# Shaping a nanobody against a LysR family regulator

The target is a LysR family transcriptional regulator from Bacillota, possibly just one domain of it: MEWQQLEYFRVVARLEHFGQAAKELAIPQPALSRSISKLEEELGVPLFDRMGRSVYLNSFGRVFLERVEKGQSFA

The starting binder is a 122-residue nanobody: QVQLVESGGGVVQAGGSLRLSCAASGSSISNSLLAWYRQAPGNVRRLVAAIGSLDFLLNYEDSVRGRFTISRDNAENTVSLQMNSLKPEDTAIYYCNVGRYSYRTGRITESWGQGTQVTVSS

The target site includes a helical stretch with Ser37, the acidic Glu40, Glu41 and Glu42, and Leu43, followed by a loop of Gly44, Val45 and Pro46. Helical residues Phe60, Val63, Phe64 and Arg67 add a largely hydrophobic surface, and Met1, Arg50 and Ser73 complete the site.

Numbering runs sequentially along each chain, without an antibody scheme, and CDR1 to CDR3 are the nanobody's binding loops. Every structure and outcome here is computed by a structural model, so it is plausible but untested. Each candidate is made from the best design so far, the incumbent, and compared with it.

## 1. G52R and L58P

What happens when CDR2 takes on G52R and L58P? The candidate is a poorer predicted binder than the starting design. Neither can be placed reliably on the target, so contacts cannot explain the difference, although both a bulky arginine and a rigid proline can disturb a loop.

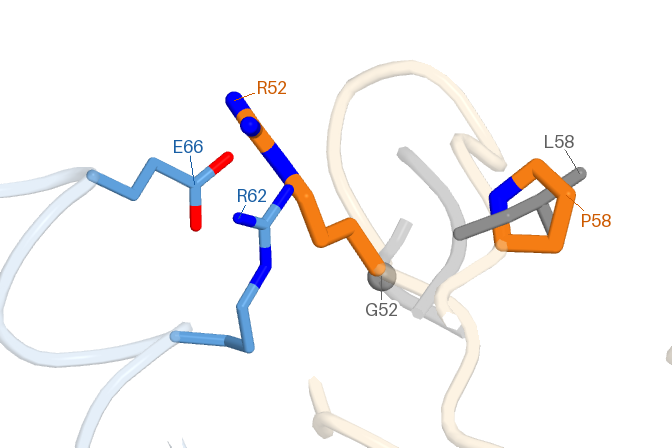
G52R and L58P near target Arg62 and Glu66, with the old binder laid onto the new pose, old side chains gray, new ones orange and target residues blue. The close-ups each come from a single predicted structure, whose polar contacts are dashed; the text counts only contacts that most of the models share.

## 2. F56Q

How does F56Q, which trades an aromatic ring in CDR2 for a polar amide, fare? It gives a poorer predicted binder. There is no dependable picture of the interface, but this lone mutation suggests that position 56 prefers the ring.

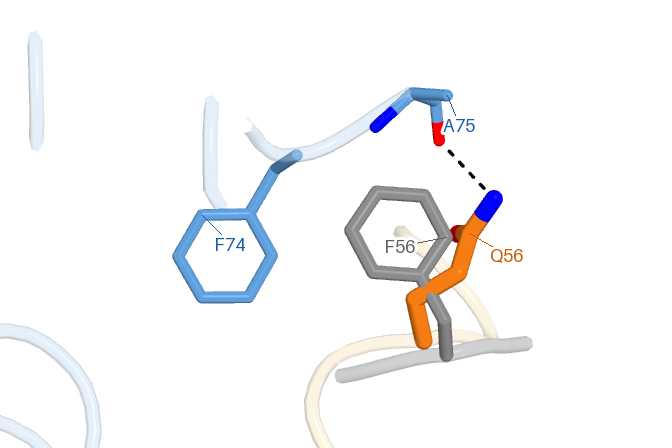
F56Q near target Phe74 and Ala75, with the old binder laid onto the new pose.

## 3. Y101D and Y103T

What if two CDR3 tyrosines shrink through Y101D and Y103T? The result is a poorer predicted binder, and the starting design remains the incumbent. An added negative charge might sit badly near the target's glutamates, but with the placement uncertain, that is conjecture.

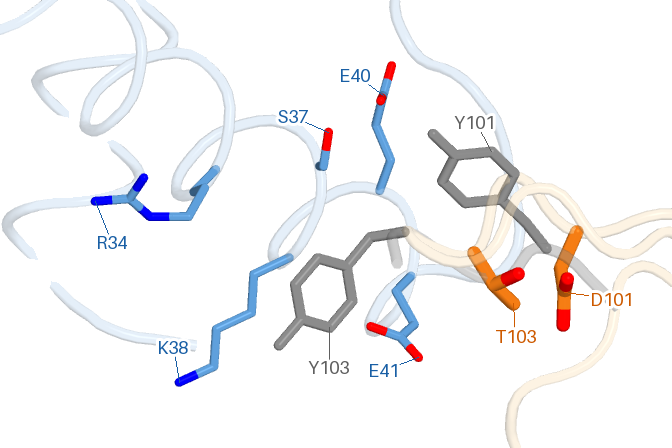
Y101D and Y103T with target Arg34, Ser37, Lys38, Glu40 and Glu41.

## 4. N31F and Y103H

What comes of pairing N31F in CDR1 with Y103H in CDR3? This candidate is a better predicted binder, and both mutations carry forward.

The nanobody now settles into a credible position. Its Phe31 rests against target Glu42, while His103 lies against target Ser37 and Glu41 and hydrogen-bonds to Glu41 through its own backbone. The smaller ring may fit this helix more easily than tyrosine, though either mutation could account for the gain.

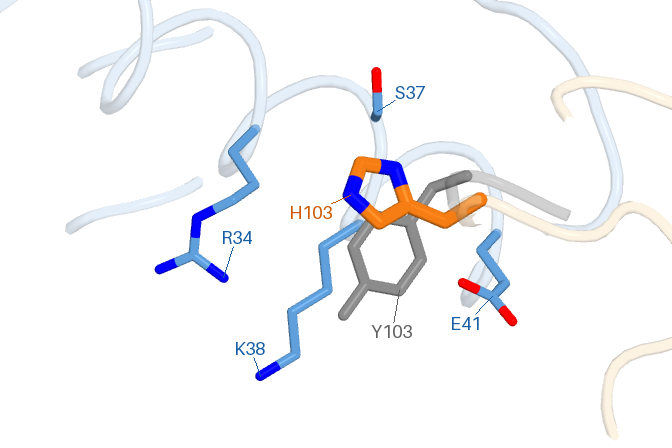
Y103H with target Arg34, Ser37, Lys38 and Glu41.

## 5. F56V and L58M

How does CDR2 respond to F56V with L58M? The pair makes a poorer predicted binder, with no reliable placement. In the incumbent, Phe56 nestles against target Val63, Phe64, Arg67 and Phe74, whereas Leu58 only grazes target Phe60. Valine is probably too short to cover the ring's surface, although the methionine may also contribute.

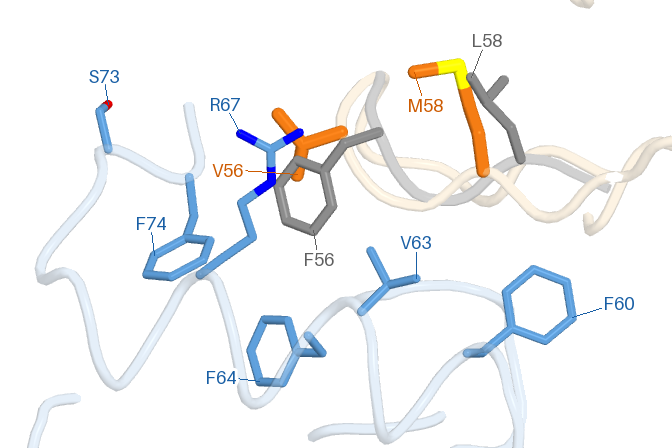
F56V and L58M with target Phe60, Val63, Phe64, Arg67 and Phe74.

## 6. S53I and Y101F

What follows when S53I in CDR2 and Y101F in CDR3 each remove a hydroxyl? A poorer predicted binder results, and its position is uncertain.

The incumbent's Ser53 hydrogen-bonds through its side chain to the backbone of target Glu42 and Leu43, and also bonds backbone to backbone with Leu43. Isoleucine cannot supply those side-chain bonds, which is a plausible cause. Binder Tyr101, lying against target Glu40 and Glu41, changes too and may share the blame.

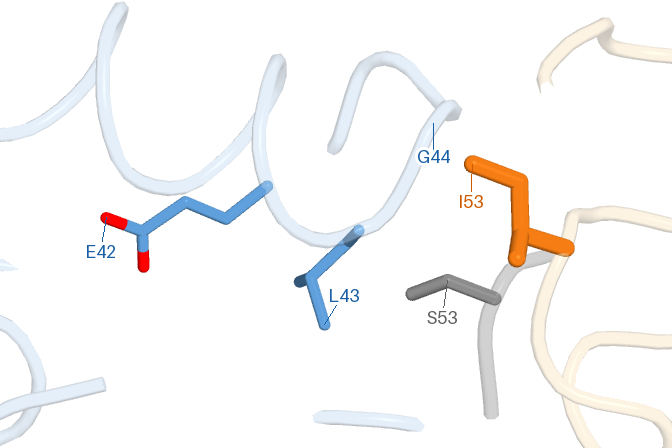
S53I with target Glu42, Leu43 and Gly44.

## 7. I108R

Does I108R, which puts a positive charge in CDR3, make a difference? It yields a better predicted binder and joins the incumbent. Neither side chain keeps a lasting contact with the target, so contacts do not explain the gain. Longer-range attraction to the acidic helix is one possibility.

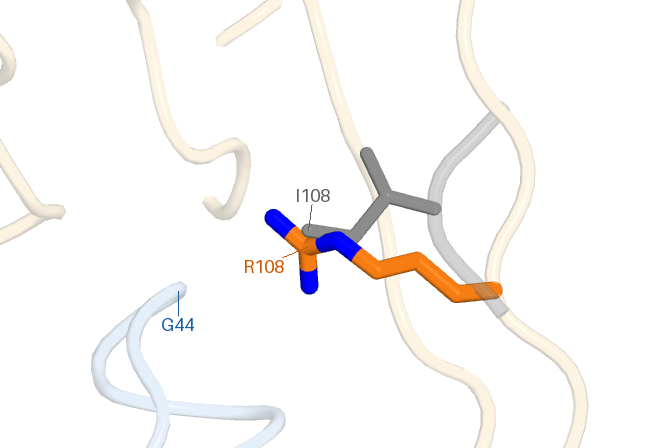
I108R with target Gly44.

## 8. L33I and H103Y

Where do L33I in CDR1 and H103Y in CDR3 lead? They produce a far poorer predicted binder that no longer docks convincingly.

The incumbent's Leu33 only brushes target Gly44, Val45 and Phe60. Its His103 sits against target Ser37, Lys38 and Glu41, bonding to Glu41 through both backbone and side chain. Tyrosine may crowd that spot, though its effect cannot be separated from that of the isoleucine.

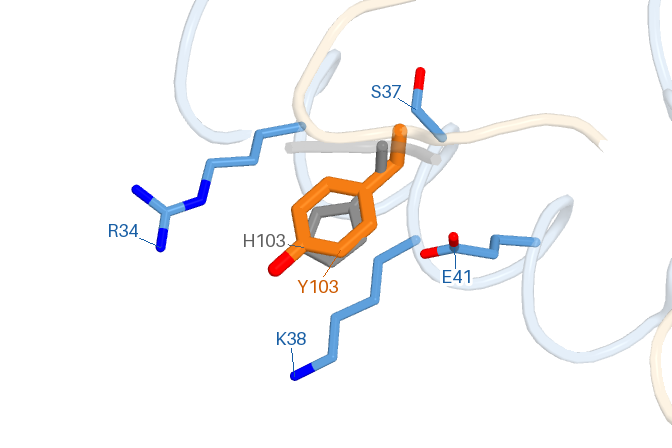
H103Y with target Arg34, Ser37, Lys38 and Glu41.

## 9. F31N, D55G and H103Y

What about one mutation in each loop, F31N, D55G and H103Y? This is a far poorer predicted binder, without a settled placement. It removes the Phe31 ring from target Glu42 and the His103 ring from target Glu41, undoing the pair adopted in candidate 4. That reversal probably matters, although replacing Asp55, which has no stable target contact, with glycine could also loosen CDR2.

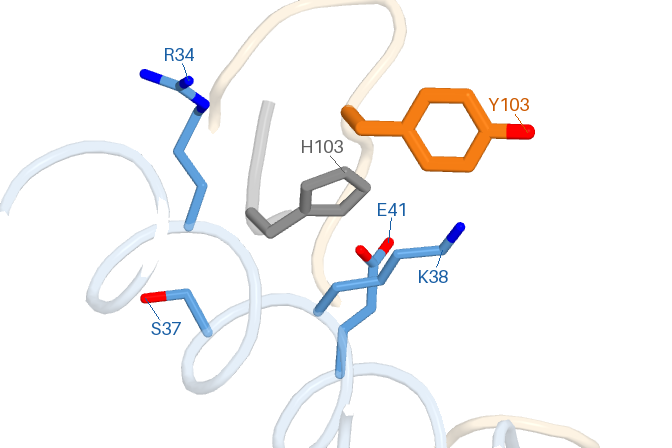
H103Y laid onto the earlier pose, with target Arg34, Ser37, Lys38 and Glu41.

## 10. L54H and F56L

How do L54H and F56L in CDR2 compare with the incumbent? Together they make a far poorer predicted binder whose orientation is unclear. Binder Leu54 had leaned on target Leu43 and Phe74, and Phe56 on the patch around target Phe64. A more polar residue at 54 and a smaller, nonaromatic one at 56 may cover this surface less well.

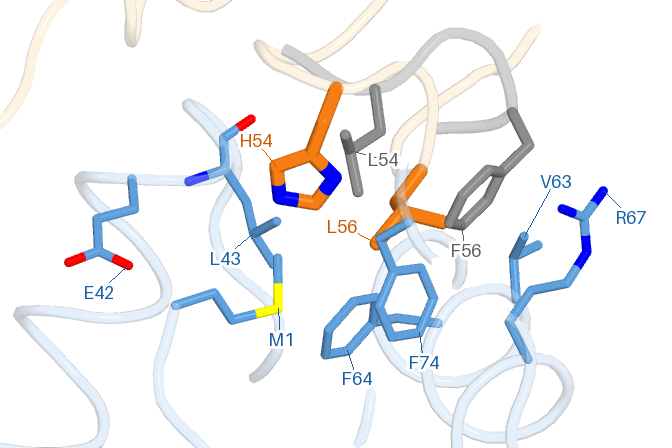
L54H and F56L laid onto the earlier pose, with target Leu43, Val63, Phe64, Arg67 and Phe74.

## 11. S32P, S53P and S102A

What happens when each loop exchanges a serine, through S32P, S53P and S102A? The candidate is a far poorer predicted binder and cannot be positioned with confidence. In the incumbent, Ser32 merely skims target Gly44, and Ser102 target Glu41. Position 53 is the likelier culprit, since proline lacks both serine's hydroxyl and its backbone amide hydrogen.

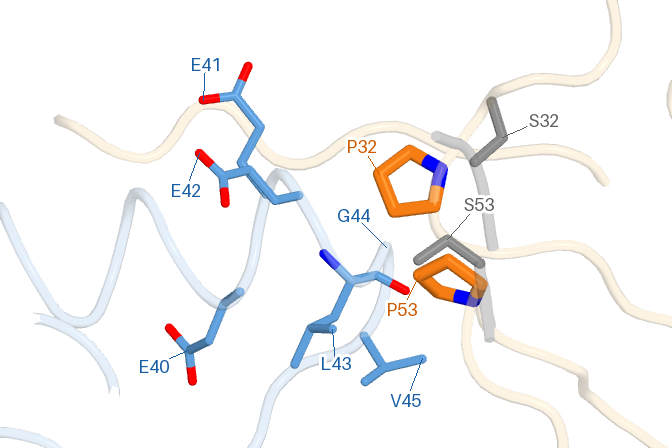
S32P and S53P laid onto the earlier pose, with target Glu40 through Val45.

## 12. F31Y, S32D and S53P

What do F31Y and S32D in CDR1 do alongside S53P? They give a far poorer predicted binder, again with no trustworthy interface. The hydroxyl that tied binder Ser53 to the target backbone is gone. Asp32 also adds negative charge near an acidic site, and Tyr31 alters the ring that met target Glu42, so several causes are possible.

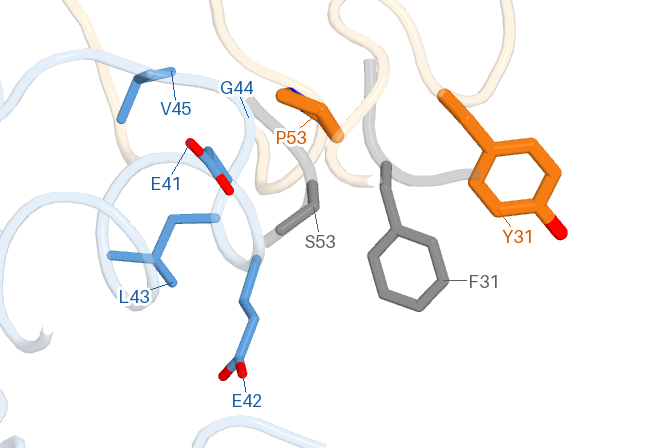
F31Y and S53P with target Glu41 through Val45.

## 13. L33F, G52S and S53D

How does the nanobody take L33F in CDR1 with G52S and S53D in CDR2? It becomes a far poorer predicted binder, with its placement unresolved. Binder Leu33 and Gly52 had only lightly touched the region around target Val45. Charged aspartate cannot donate hydrogen bonds as Ser53 can, so it probably suits the target's backbone carbonyls badly, though the other mutations could add crowding.

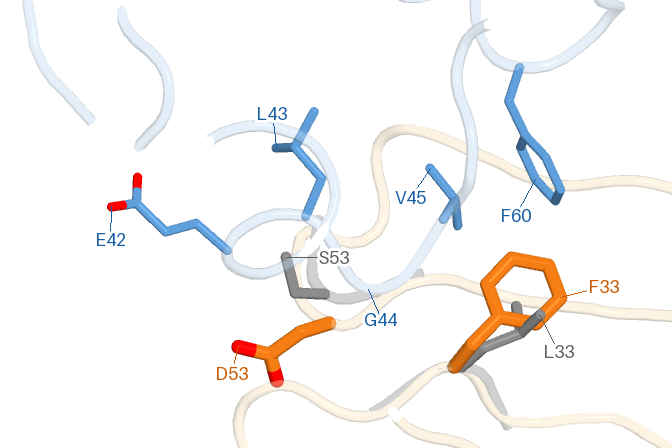
L33F and S53D laid onto the earlier pose, with target Glu42 through Val45 and Phe60.

## 14. L54K, F56Y and S102R

What is the effect of L54K and F56Y in CDR2 with S102R in CDR3? A better predicted binder emerges and becomes the incumbent.

Lys54 keeps leucine's contact with target Leu43, gives up Phe74 and hydrogen-bonds to the backbone of target Ala75. Lysine's long carbon chain and charged tip may let it both pack and bond. Tyr56 retains only target Arg67 as a packing partner, Arg102 just grazes target Glu41 as serine did, and binder Tyr101 loses its packing against Glu41. The new bond or the added positive charge may outweigh these losses, but no mutation is tested alone.

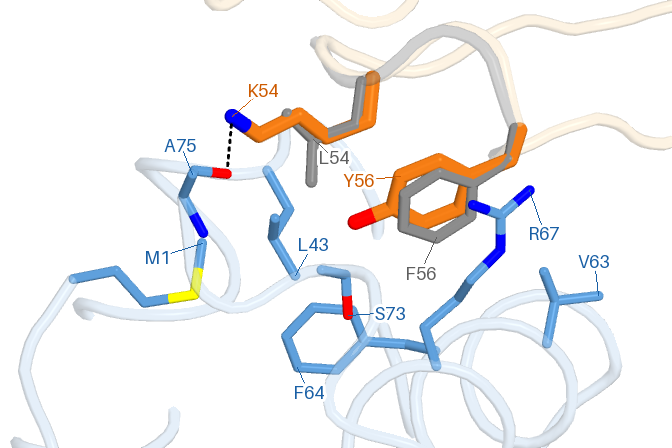
L54K and F56Y with target Leu43, Val63, Phe64, Arg67 and Ala75.

## 15. G52A, L58N and H103A

Where do G52A and L58N in CDR2, plus H103A in CDR3, leave the design? It is a better predicted binder, and all three mutations are kept.

Ala52 presses on target Val45, which glycine hardly reached, while Asn58 stays at the fringe of target Phe60. Ala103 loses histidine's side-chain bond and its contact with target Lys38, yet still lies against Ser37 and Glu41 and keeps its backbone bond to Glu41.

Elsewhere, binder Leu33 closes onto target Val45 and Leu57 onto target Val63 and Phe64, while binder Asn59 stops packing against Phe60. Snugger hydrophobic packing may explain the combined gain.

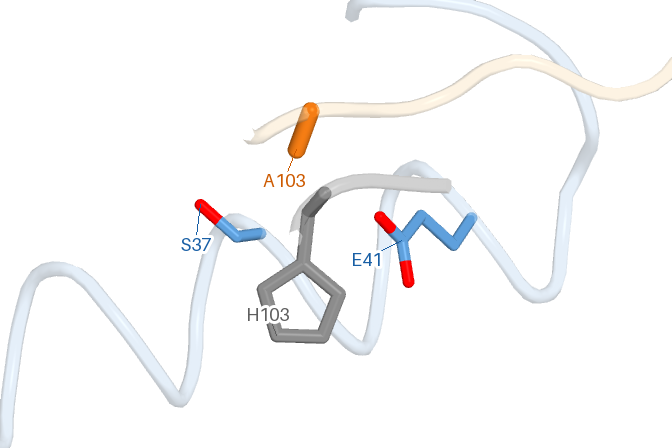
H103A with target Ser37 and Glu41, with the old binder laid onto the new pose.

## 16. Y56I, L57I and R102K

What results from Y56I and L57I in CDR2 with R102K in CDR3? The candidate is a far poorer predicted binder, lacking a clear docking position.

The incumbent's Tyr56 covers target Phe64 and Arg67, and its Leu57 fits among target Leu43, Phe60, Val63 and Phe64. Isoleucine is hydrophobic too, but branches next to the backbone and may be the wrong shape for these spots. R102K preserves the charge at a marginal contact and seems less likely to matter.

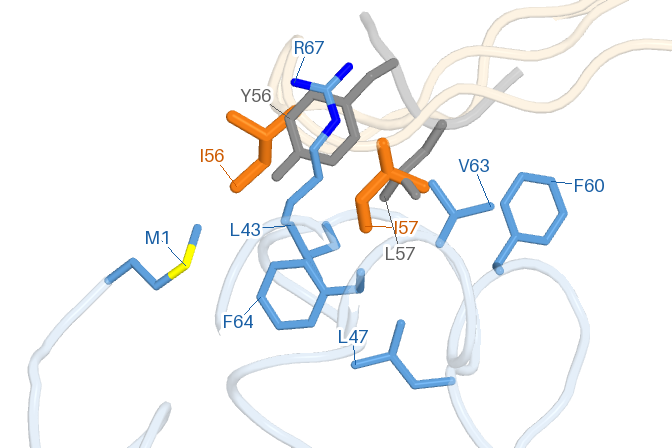
Y56I and L57I with target Leu43, Phe60, Val63, Phe64 and Arg67.

## 17. S53Y and Y101M

How do S53Y in CDR2 and Y101M in CDR3 turn out? They make a far poorer predicted binder with no dependable placement, so the incumbent stands. Tyrosine's hydroxyl probably reaches too far to reproduce the bonds of Ser53. Methionine also replaces a ring that had spread across target Glu40, Gly44, Val45 and Pro46, so either loss could be responsible.

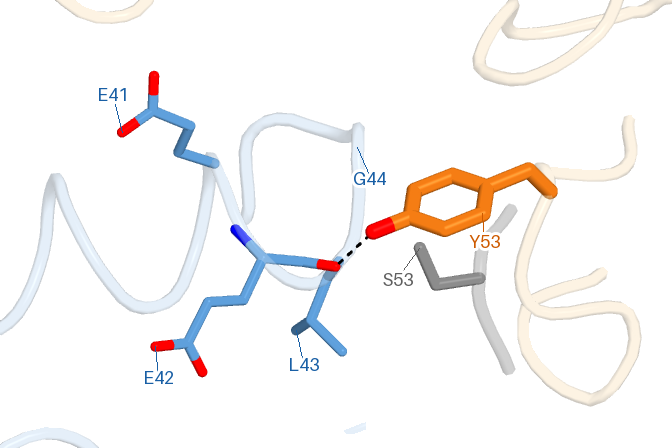
S53Y with target Glu41, Glu42, Leu43 and Gly44.

## What this target wants from a binder

The best design overall is candidate 15: QVQLVESGGGVVQAGGSLRLSCAASGSSISFSLLAWYRQAPGNVRRLVAAIASKDYLNNYEDSVRGRFTISRDNAENTVSLQMNSLKPEDTAIYYCNVGRYRARTGRRTESWGQGTQVTVSS

It carries N31F, G52A, L54K, F56Y, L58N, S102R, Y103A and I108R. It is a far better predicted binder than the start, though its modelled interface is only moderately confident.

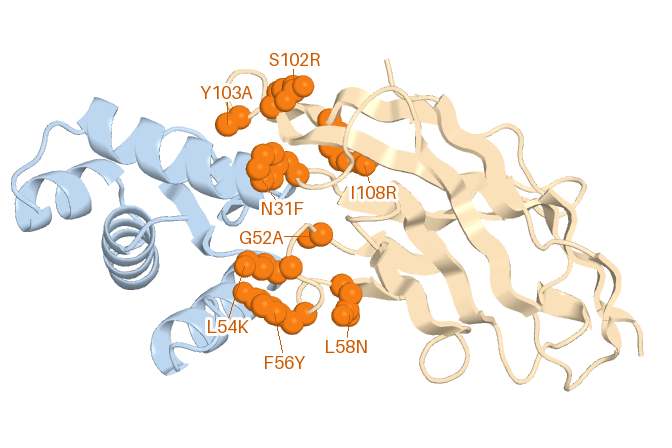
The final complex, with the target pale blue, the binder pale orange and side chains that differ from the start as orange spheres.

The predictions favor serine at binder position 53, hydrogen-bonded to the backbone of target Glu42 and Leu43. Around it, they favor Ala52 and Leu33 against target Val45, Leu57 in the hydrophobic patch, and an aromatic residue at 56 against target Phe64 and Arg67. Lysine is accommodated at 54, where it ends up against target Met1 and bonded to the backbone of Ser73.

Along the acidic helix and its loop, they favor binder Phe31 on Glu42, Tyr101 across Glu40 and Gly44 to Pro46, and alanine or histidine at 103 with its backbone bonded to Glu41. Arginine at 108 helps the prediction without a steady contact.

They disfavor replacing Ser53 or Tyr101, removing the ring at 56, and restoring tyrosine at 103. Most of these mutations come in groups, so the recurring patterns are a safer guide than any single substitution.